# Mutating a minibinder against a head-tail connector protein

A methionine on one of the target's helices lay amid a largely nonpolar surface, bordered by lysine and arginine side chains. The target was a head-tail connector protein from Comamonadaceae, and its partner was a 67-residue helical minibinder.

Target sequence: MSVIQLAAVKALLRHTHDSDDVMLQSLIDAAESELCRFLNRRQLPTLPQDYPPLFDANGDPLPEVVATPANVAPEVLPCVAMLVKAQADDVTPADAAALRRAAEVKMYPYRVGLGV

Starting binder: QSVFERMLNLSPEEIELFLEEFDKKLEEFLREERKRGWSPESYRRYDEMFERAFEEFERKFLRRRRQ

Predicted starting complex, target first:
Amino acid sequence: MSVIQLAAVKALLRHTHDSDDVMLQSLIDAAESELCRFLNRRQLPTLPQDYPPLFDANGDPLPEVVATPANVAPEVLPCVAMLVKAQADDVTPADAAALRRAAEVKMYPYRVGLGV
Amino acid sequence: QSVFERMLNLSPEEIELFLEEFDKKLEEFLREERKRGWSPESYRRYDEMFERAFEEFERKFLRRRRQ
């Protein structure tokens, strides 16, 4: 159930054919799960800018909004594309780590529960 | 092009160079926020710092690449 669309990822990666679509979809699903785990969230961040932790009057975190293709934060797409790119056959483990770290630092403001 | 799209266009080597410098800024930021106390403003300050750091990297990289 990916929020990030396969066609959008293919466009950013300049992937012009359909023969890898099942594999790419699996990599997108994995990337979304990896981002949610890094962010300590069940949902990808949404618009309006959802910088957690958003708080109520008591200082308690507000619940997550359900992510959809229509409301997902725009920076999620290039971060998913980076994580998919990290899985390419011609990418060394060190290069894959750099791509993953870049996605992590870009998404850092959306992390929930770590900045107590 | 957004900052996020510009990052995707970098090679892994260029990304690693940026991250080496950025990690120092990140450590300093986290130390300062622990002293100040985390608040919703902390996330806005982070986004501003990230954007400035990336733009500084682009200027230095473009100058070197244009030679």
């Amino acid at each position: 159930m990916s929020v990030i669309q396969l066609a959008a990822v293919k466009a950013l990666l300049r992937h012009t054919h359909d023969s890898d679509d099942v594999m790419l979809q699996s990599l997108i699903d994995a990337a979304e799960s990896e981002l949610c785990r890094f962010l300590n969230r069940r949902q990808l961040p949404t618009l309006p800018q959802d910088y957690p932790p958003l708080f109520d009057a008591n200082g308690d975190p507000l619940p997550e909004v359900v992510a959809t293709p229509a409301n997902v934060a725009p920076e999620v797409l290039p971060c998913v594309a980076m994580l998919v790119k990290a899985q390419a056959d011609d990418v060394t483990p060190a290069d894959a780590a750099a791509l993953r770290r870049a996605a992590e630092v870009k998404m850092y403001p959306y992390r929930v529960g770590l900045g107590v | 092009q957004s900052v996020f799209e510009r990052m995707l266009n970098l090679s892994p080597e260029e990304i690693e160079l940026f991250l080496e410098e950025f990690d120092k800024k990140l450590e300093e930021f986290l130390r300062e926020e622990r002293k100040r106390g985390w608040s919703p403003e902390s996330y806005r300050r982070y986004d501003e710092m990230f954007e400035r750091a990336f733009e500084e990297f682009e200027r230095k990289f473009l100058r070197r690449r244009r030679q």

All structures and binding outcomes here were computed, not measured. Each variant was made from the template, the best design up to that point, and compared with it. Mutations always refer to the binder.

## Tyr43 to Gln

After Tyr43 became Gln, the binder showed a predicted gain in affinity and became the template. In helix 3, the tyrosine had rested against target Tyr51, Pro52 and Pro109. Glutamine stayed against Pro109 and hydrogen-bonded to its backbone, which may have outweighed the lost ring packing and a lost salt bridge between binder Asp47 and target Lys106.

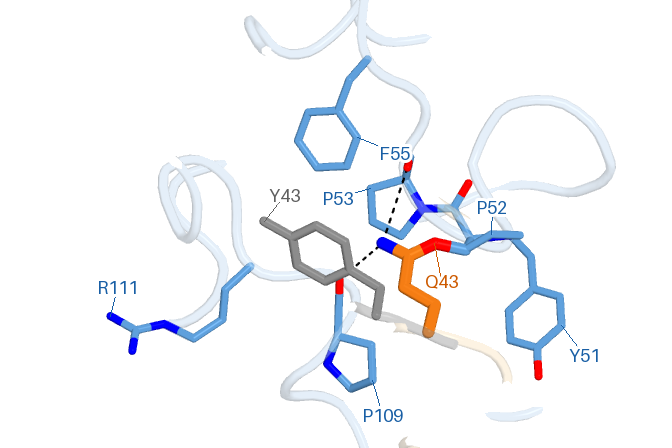
Tyr43 to Gln near target Tyr51, Pro52 and Pro109, with the old side chain gray, the new one orange and target residues blue. In every panel, a dashed line is a polar contact in that particular model; the description keeps to bonds found in a majority of the models.

## Phe4 to Tyr and Glu5 to Tyr

With tyrosines replacing Phe4 and Glu5, predicted affinity was greatly diminished. In helix 1, Phe4 had fitted among target Pro78, Cys79, Met82, Ala102 and Lys106. Tyr4 left Cys79, Met82 and Ala102, lying toward Glu75 and hydrogen-bonding to Lys106, while Tyr5 kept the glutamate's neighbors. The pocket may have been inhospitable to a hydroxyl, though this pair could not establish that.

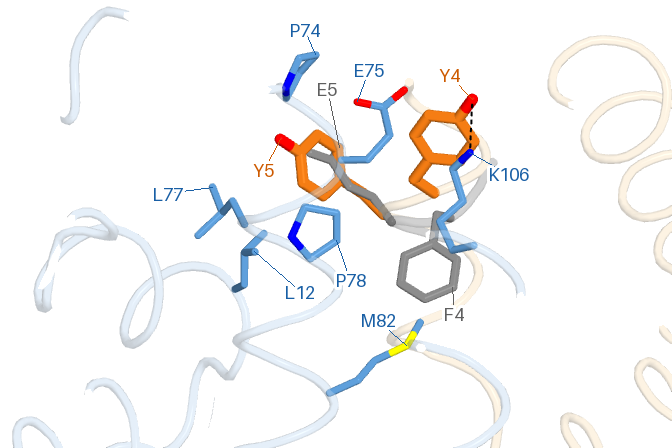
Phe4 to Tyr and Glu5 to Tyr near target Leu12, Glu75, Pro78, Met82 and Lys106.

## Leu10 to Thr and Trp38 to Ile

What changing Leu10 to Thr and Trp38 to Ile did to modelled binding was reduce it sharply, leaving no reliable placement on the target. Both were loop residues: Leu10 had only grazed target Lys85, whereas Trp38 had covered Pro109 and Leu114. Losing the broad ring was a plausible cause, but neither mutation was tested alone.

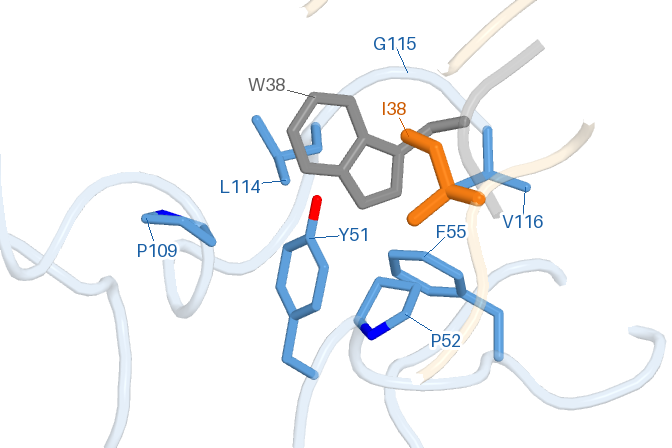
Trp38 to Ile near target Pro109, Leu114 and Gly115.

## Phe22 to Tyr and Leu30 to Val

For the variant with Phe22 to Tyr and Leu30 to Val, predicted affinity was far lower, and the binder's position became uncertain. These helix 2 residues had lain against target Val105 and Tyr108, respectively. Adding a hydroxyl to one and shortening the other may have weakened nonpolar packing at both.

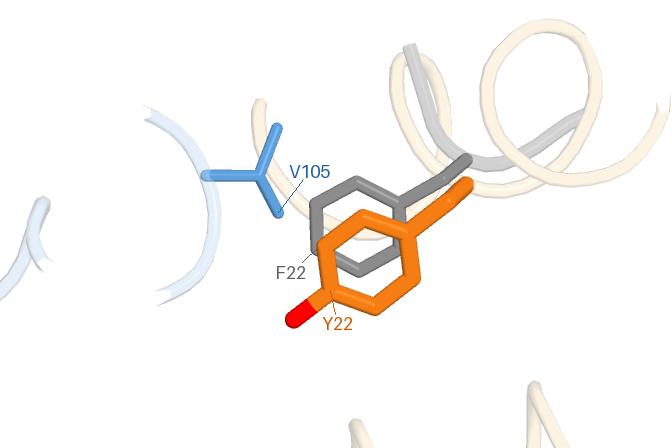
Phe22 to Tyr beside target Val105.

## Phe22 to Tyr

After Phe22 to Tyr alone, the binder showed a plain loss in predicted affinity. The ring still met target Val105, so the contacts did not explain the decline. Its smaller size suggested that Val30 had contributed to the previous result.

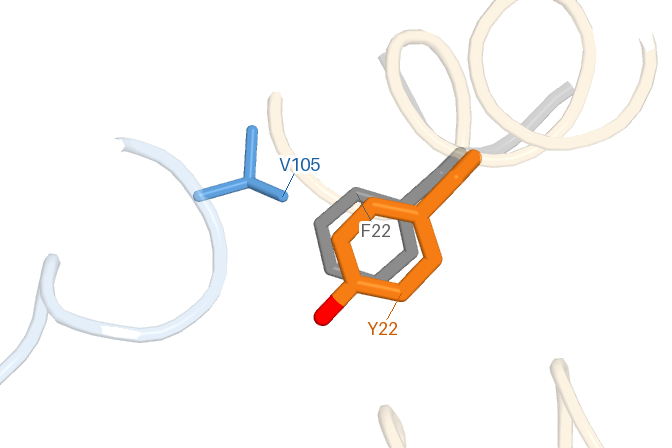
The lone Phe22 to Tyr mutation beside target Val105.

## Leu8 to Lys, Asn9 to Phe and Glu16 to Ala

With Leu8 to Lys, Asn9 to Phe and Glu16 to Ala, computed affinity was severely diminished, and no dependable complex emerged. Leu8 had nestled among target Leu12, Pro78, Ala81 and Met82, its backbone hydrogen-bonded to Lys85. Asn9 and Glu16 had merely brushed target Arg14 and Ala98. A charge in the leucine's greasy site was the likeliest explanation, though an unconfirmed one.

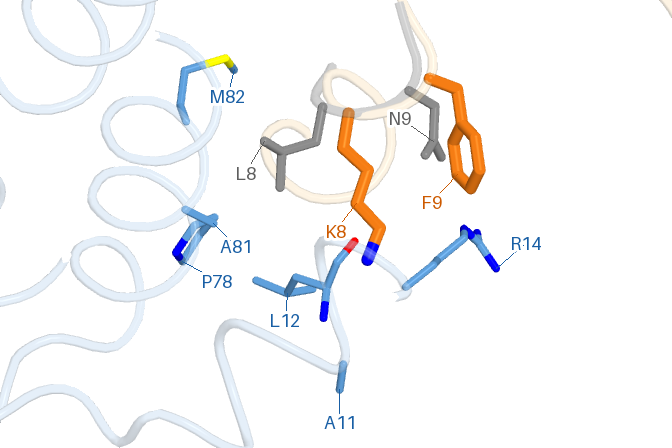
Leu8 to Lys and Asn9 to Phe, overlaid on the earlier design's pose, near target Leu12, Arg14, Pro78 and Met82.

## Leu19 to Gln

Changing Leu19 to Gln reduced predicted binding drastically, and the binder could no longer be placed with confidence. From helix 2, the leucine had fitted against target Ala98, Arg101, Ala102 and Val105. Glutamine is similar in size, but its amide needs hydrogen-bond partners that this mostly hydrocarbon surface probably could not supply.

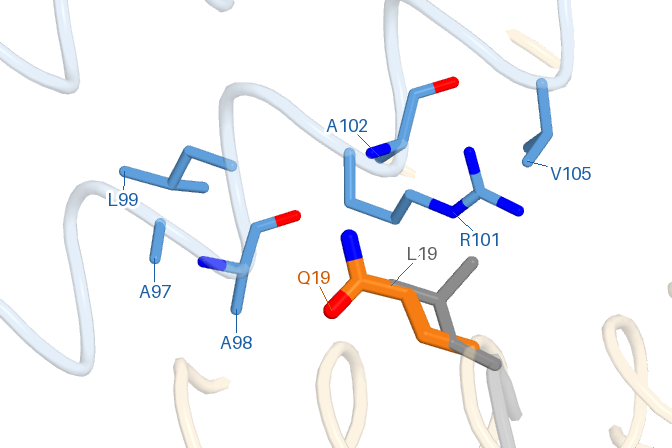
Leu19 to Gln, overlaid on the earlier design's pose, near target Ala98, Arg101, Ala102 and Val105.

## Phe4 to Met and Arg34 to Lys

The variant with Phe4 to Met and Arg34 to Lys had higher predicted affinity and became the template. Met4 kept the phenylalanine's partners, and binder Met7 now reached target Met82. An unfavorable approach between binder Asp47 and target Glu75 also disappeared. Position 34 made no lasting contact either way, so a more adaptable fit by flexible methionine was a reasonable, though unisolated, explanation.

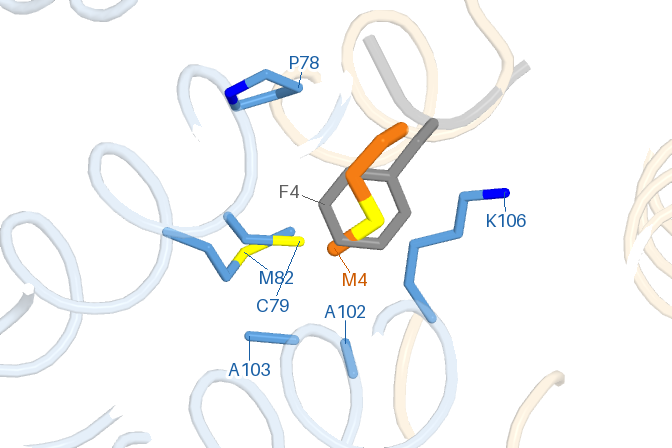
Phe4 to Met among target Pro78, Cys79, Met82, Ala102 and Lys106.

## Leu19 to Tyr and Gln43 to Glu

After Leu19 to Tyr and Gln43 to Glu, the binder showed a large predicted loss in affinity and had no trustworthy pose. Tyrosine may have been too bulky or polar for the leucine's seat by target Ala98 and Ala102. Glutamate, meanwhile, lacked the amide hydrogens that glutamine could offer the backbone of target Pro109. Either could have mattered.

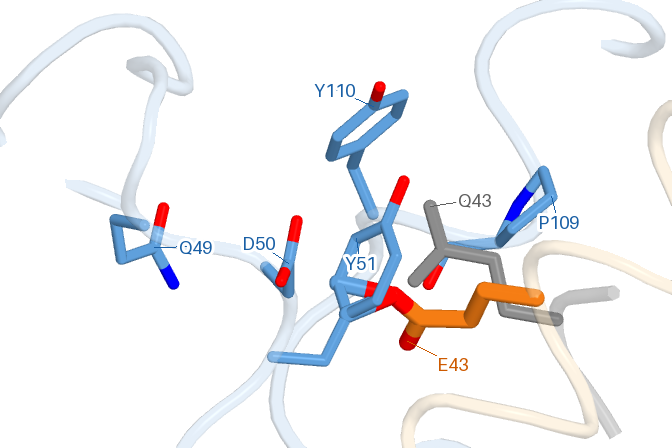
Gln43 to Glu near target Tyr51 and Pro109.

## Met4 to Tyr

With Met4 changed to Tyr, modelled affinity was strongly diminished. Tyrosine again lay toward target Glu75 and missed Cys79, Met82 and Ala102. Binder Ile15 and Leu19 also lost touch with target Met82 and Ala98, respectively, suggesting that a poor fit here disturbed helix 2. Since phenylalanine had fitted, the hydroxyl was the probable obstacle.

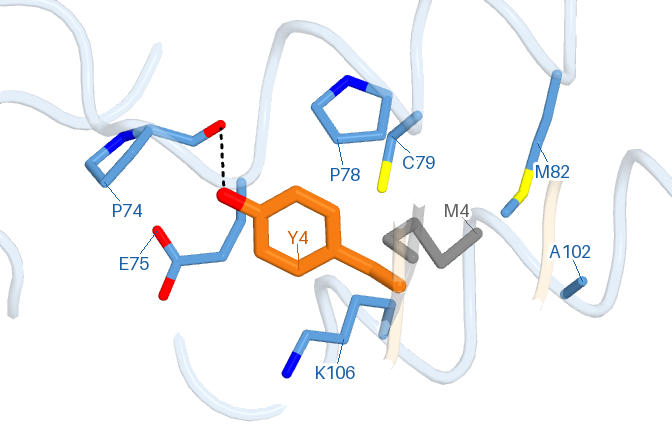
Met4 to Tyr near target Glu75, Pro78, Cys79, Met82 and Ala102.

## Glu5 to Gln, Phe22 to Tyr and Ser39 to Asp

Together, Glu5 to Gln, Phe22 to Tyr and Ser39 to Asp did essentially nothing to predicted binding, and the template stayed. Gln5 still touched target Leu12, Tyr22 still touched Val105, and loop position 39 remained uninvolved. Binder Leu26 gained target Tyr108, while binder Met7 and Phe50 lost Met82 and Val105. The earlier cost of Tyr22 thus seemed to depend on context.

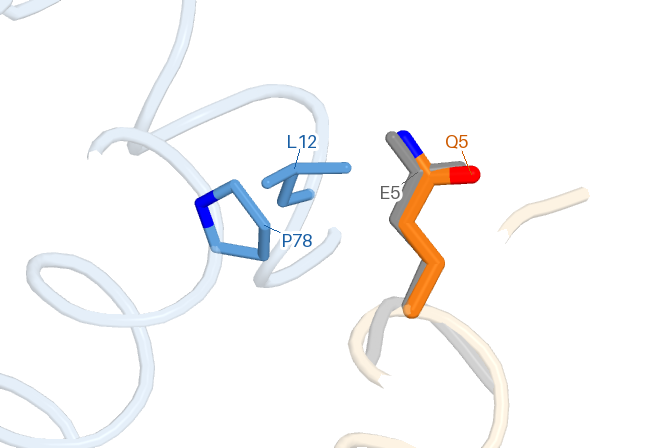
Glu5 to Gln beside target Leu12 and Pro78.

## Asn9 to Gln and Glu27 to Ile

For the variant with Asn9 to Gln and Glu27 to Ile, predicted affinity was similar, so neither mutation was kept. Position 9 still only skimmed target Arg14, and position 27 in helix 2 made no stable contact. Their peripheral locations probably explained the tolerance, although binder Met4 and Leu8 slipped from target Cys79 and Pro78.

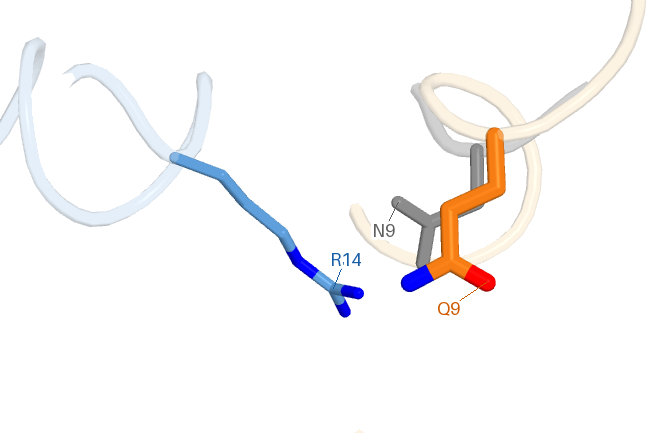
Asn9 to Gln beside target Arg14.

## Ile15 to Thr, Gln43 to Tyr and Asp47 to His

After Ile15 to Thr, Gln43 to Tyr and Asp47 to His, predicted affinity fell steeply. Tyr43 added packing on target Tyr110, and His47 traded the salt bridge with Lys106 for hydrogen bonds to Glu75, Lys106 and Tyr110. However, the smaller Thr15 lost target Met82, and binder Met4, Leu8 and Leu19 each shed some packing. The new polar contacts apparently could not offset a loosened nonpolar center.

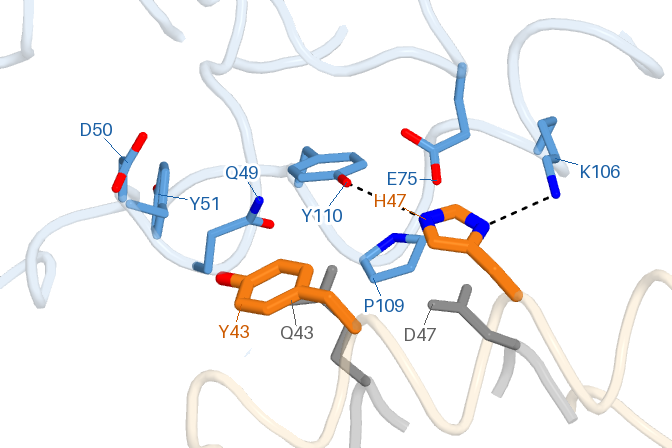
Gln43 to Tyr and Asp47 to His near target Tyr51, Glu75, Lys106, Pro109 and Tyr110.

## Asn9 to Gln and Trp38 to Phe

With Asn9 to Gln and Trp38 to Phe, modelled affinity was retained, and the template was unchanged. Gln9 lightly touched target Leu12 and Arg14. Phe38 lay against target Leu114 and Gly115 as tryptophan had, suggesting that a smaller aromatic ring sufficed in this loop.

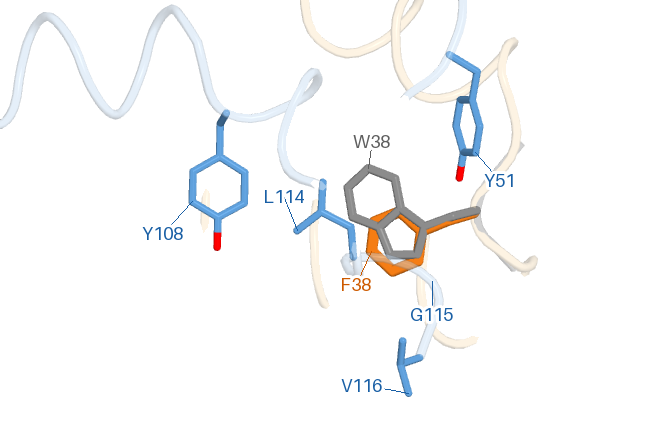
Trp38 to Phe near target Leu114 and Gly115.

## Asn9 to Leu, Gln43 to Ala and Asp47 to Asn

Combining Asn9 to Leu, Gln43 to Ala and Asp47 to Asn improved predicted binding, and this variant became the template. Leu9 remained at the fringe of target Arg14. Ala43 kept target Tyr51 but released Pro109, while Asn47 exchanged the Lys106 salt bridge for a hydrogen bond to Tyr51. A small residue and a neutral amide may have settled helix 3 against that tyrosine, but no single mutation could be credited.

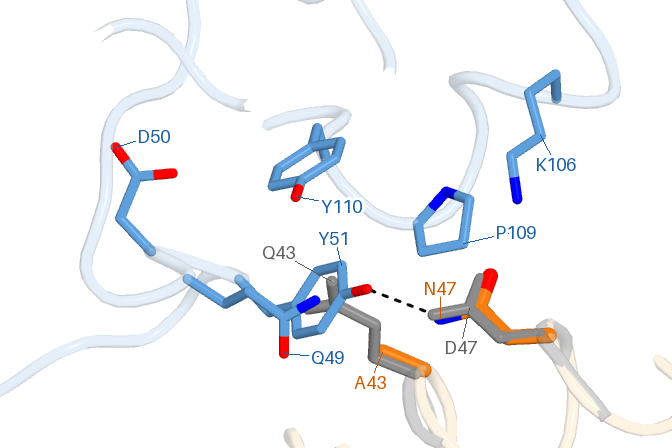
Gln43 to Ala and Asp47 to Asn near target Tyr51, Lys106 and Pro109.

## Met4 to Asp and Leu30 to Ile

The variant with Met4 to Asp and Leu30 to Ile had much lower predicted affinity. Asp4 formed a salt bridge with target Lys106 but abandoned Cys79, Met82 and Ala102, and binder Ile15 and Leu19 again lost packing. Ile30 still met target Tyr108. The ion pair was probably poor compensation for vacating the hydrophobic pocket.

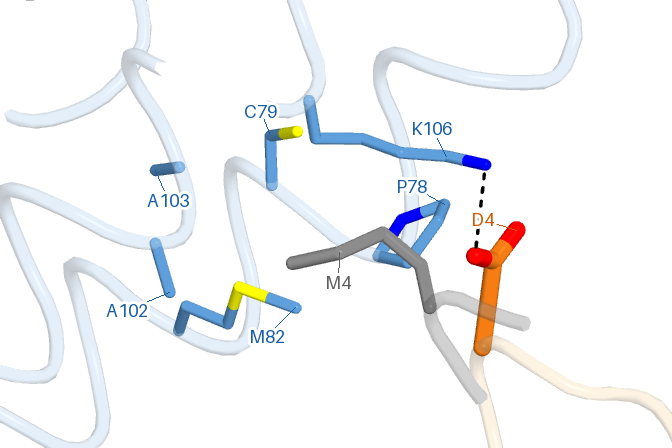
Met4 to Asp near target Pro78, Cys79, Met82, Ala102 and Lys106.

## Leu9 to Met and Phe22 to Ala

After Leu9 to Met and Phe22 to Ala, the binder showed a large loss in computed affinity. Met9 packed against target Arg14, but Ala22 no longer reached Val105. Despite some new contacts elsewhere, binder Met4 lost target Cys79 and Ala102, and Leu8 lost Pro78. Removing the ring may have undermined packing well beyond its own site.

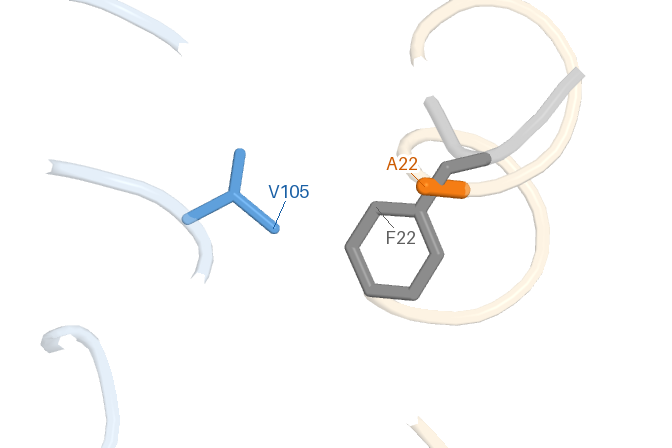
Phe22 to Ala beside target Val105.

## The resulting design

The best design carried Phe4 to Met, Asn9 to Leu, Arg34 to Lys, Tyr43 to Ala and Asp47 to Asn. It was predicted to bind far better than the starting binder, with a confidently modelled interface.

Final binder: QSVMERMLLLSPEEIELFLEEFDKKLEEFLREEKKRGWSPESARRYNEMFERAFEEFERKFLRRRRQ

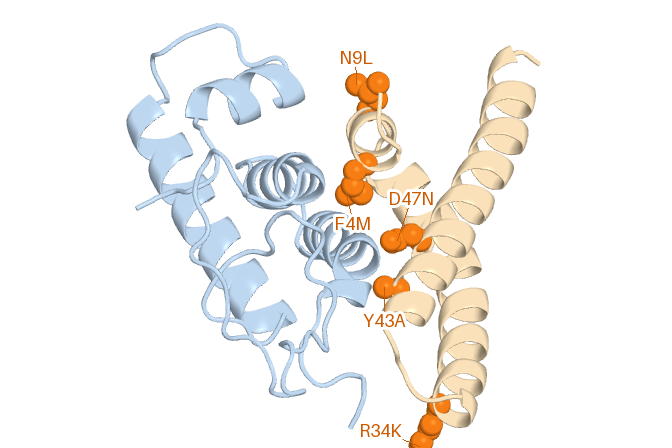
The final complex, with the target pale blue, the binder pale orange and side chains that differ from the start as orange spheres.

## What the predictions favored

The predictions favored continuous nonpolar packing around target Met82 and Val105. Binder position 4 suited methionine or phenylalanine, filling the pocket by target Cys79, Met82 and Ala102. Leu8, Ile15 and Leu19 extended that surface. Phe22 and Leu30 covered target Val105 and Tyr108, and position 38 accepted either tryptophan or phenylalanine. Binder Asp23, paired with target Arg101, and Tyr46 and Phe50, against Val105, were never varied.

Near target Tyr51, the favored combination was a small residue at binder position 43 and a neutral amide at 47. Peripheral positions 9, 27, 34 and 39 appeared permissive.

The models argued against tyrosine at position 4 and glutamine at 19 and, less directly, against charge at 4 or 8, tyrosine at 19, and smaller side chains at 15 or 22. Extra hydrogen bonds and salt bridges did not rescue predicted affinity when the central nonpolar packing was lost.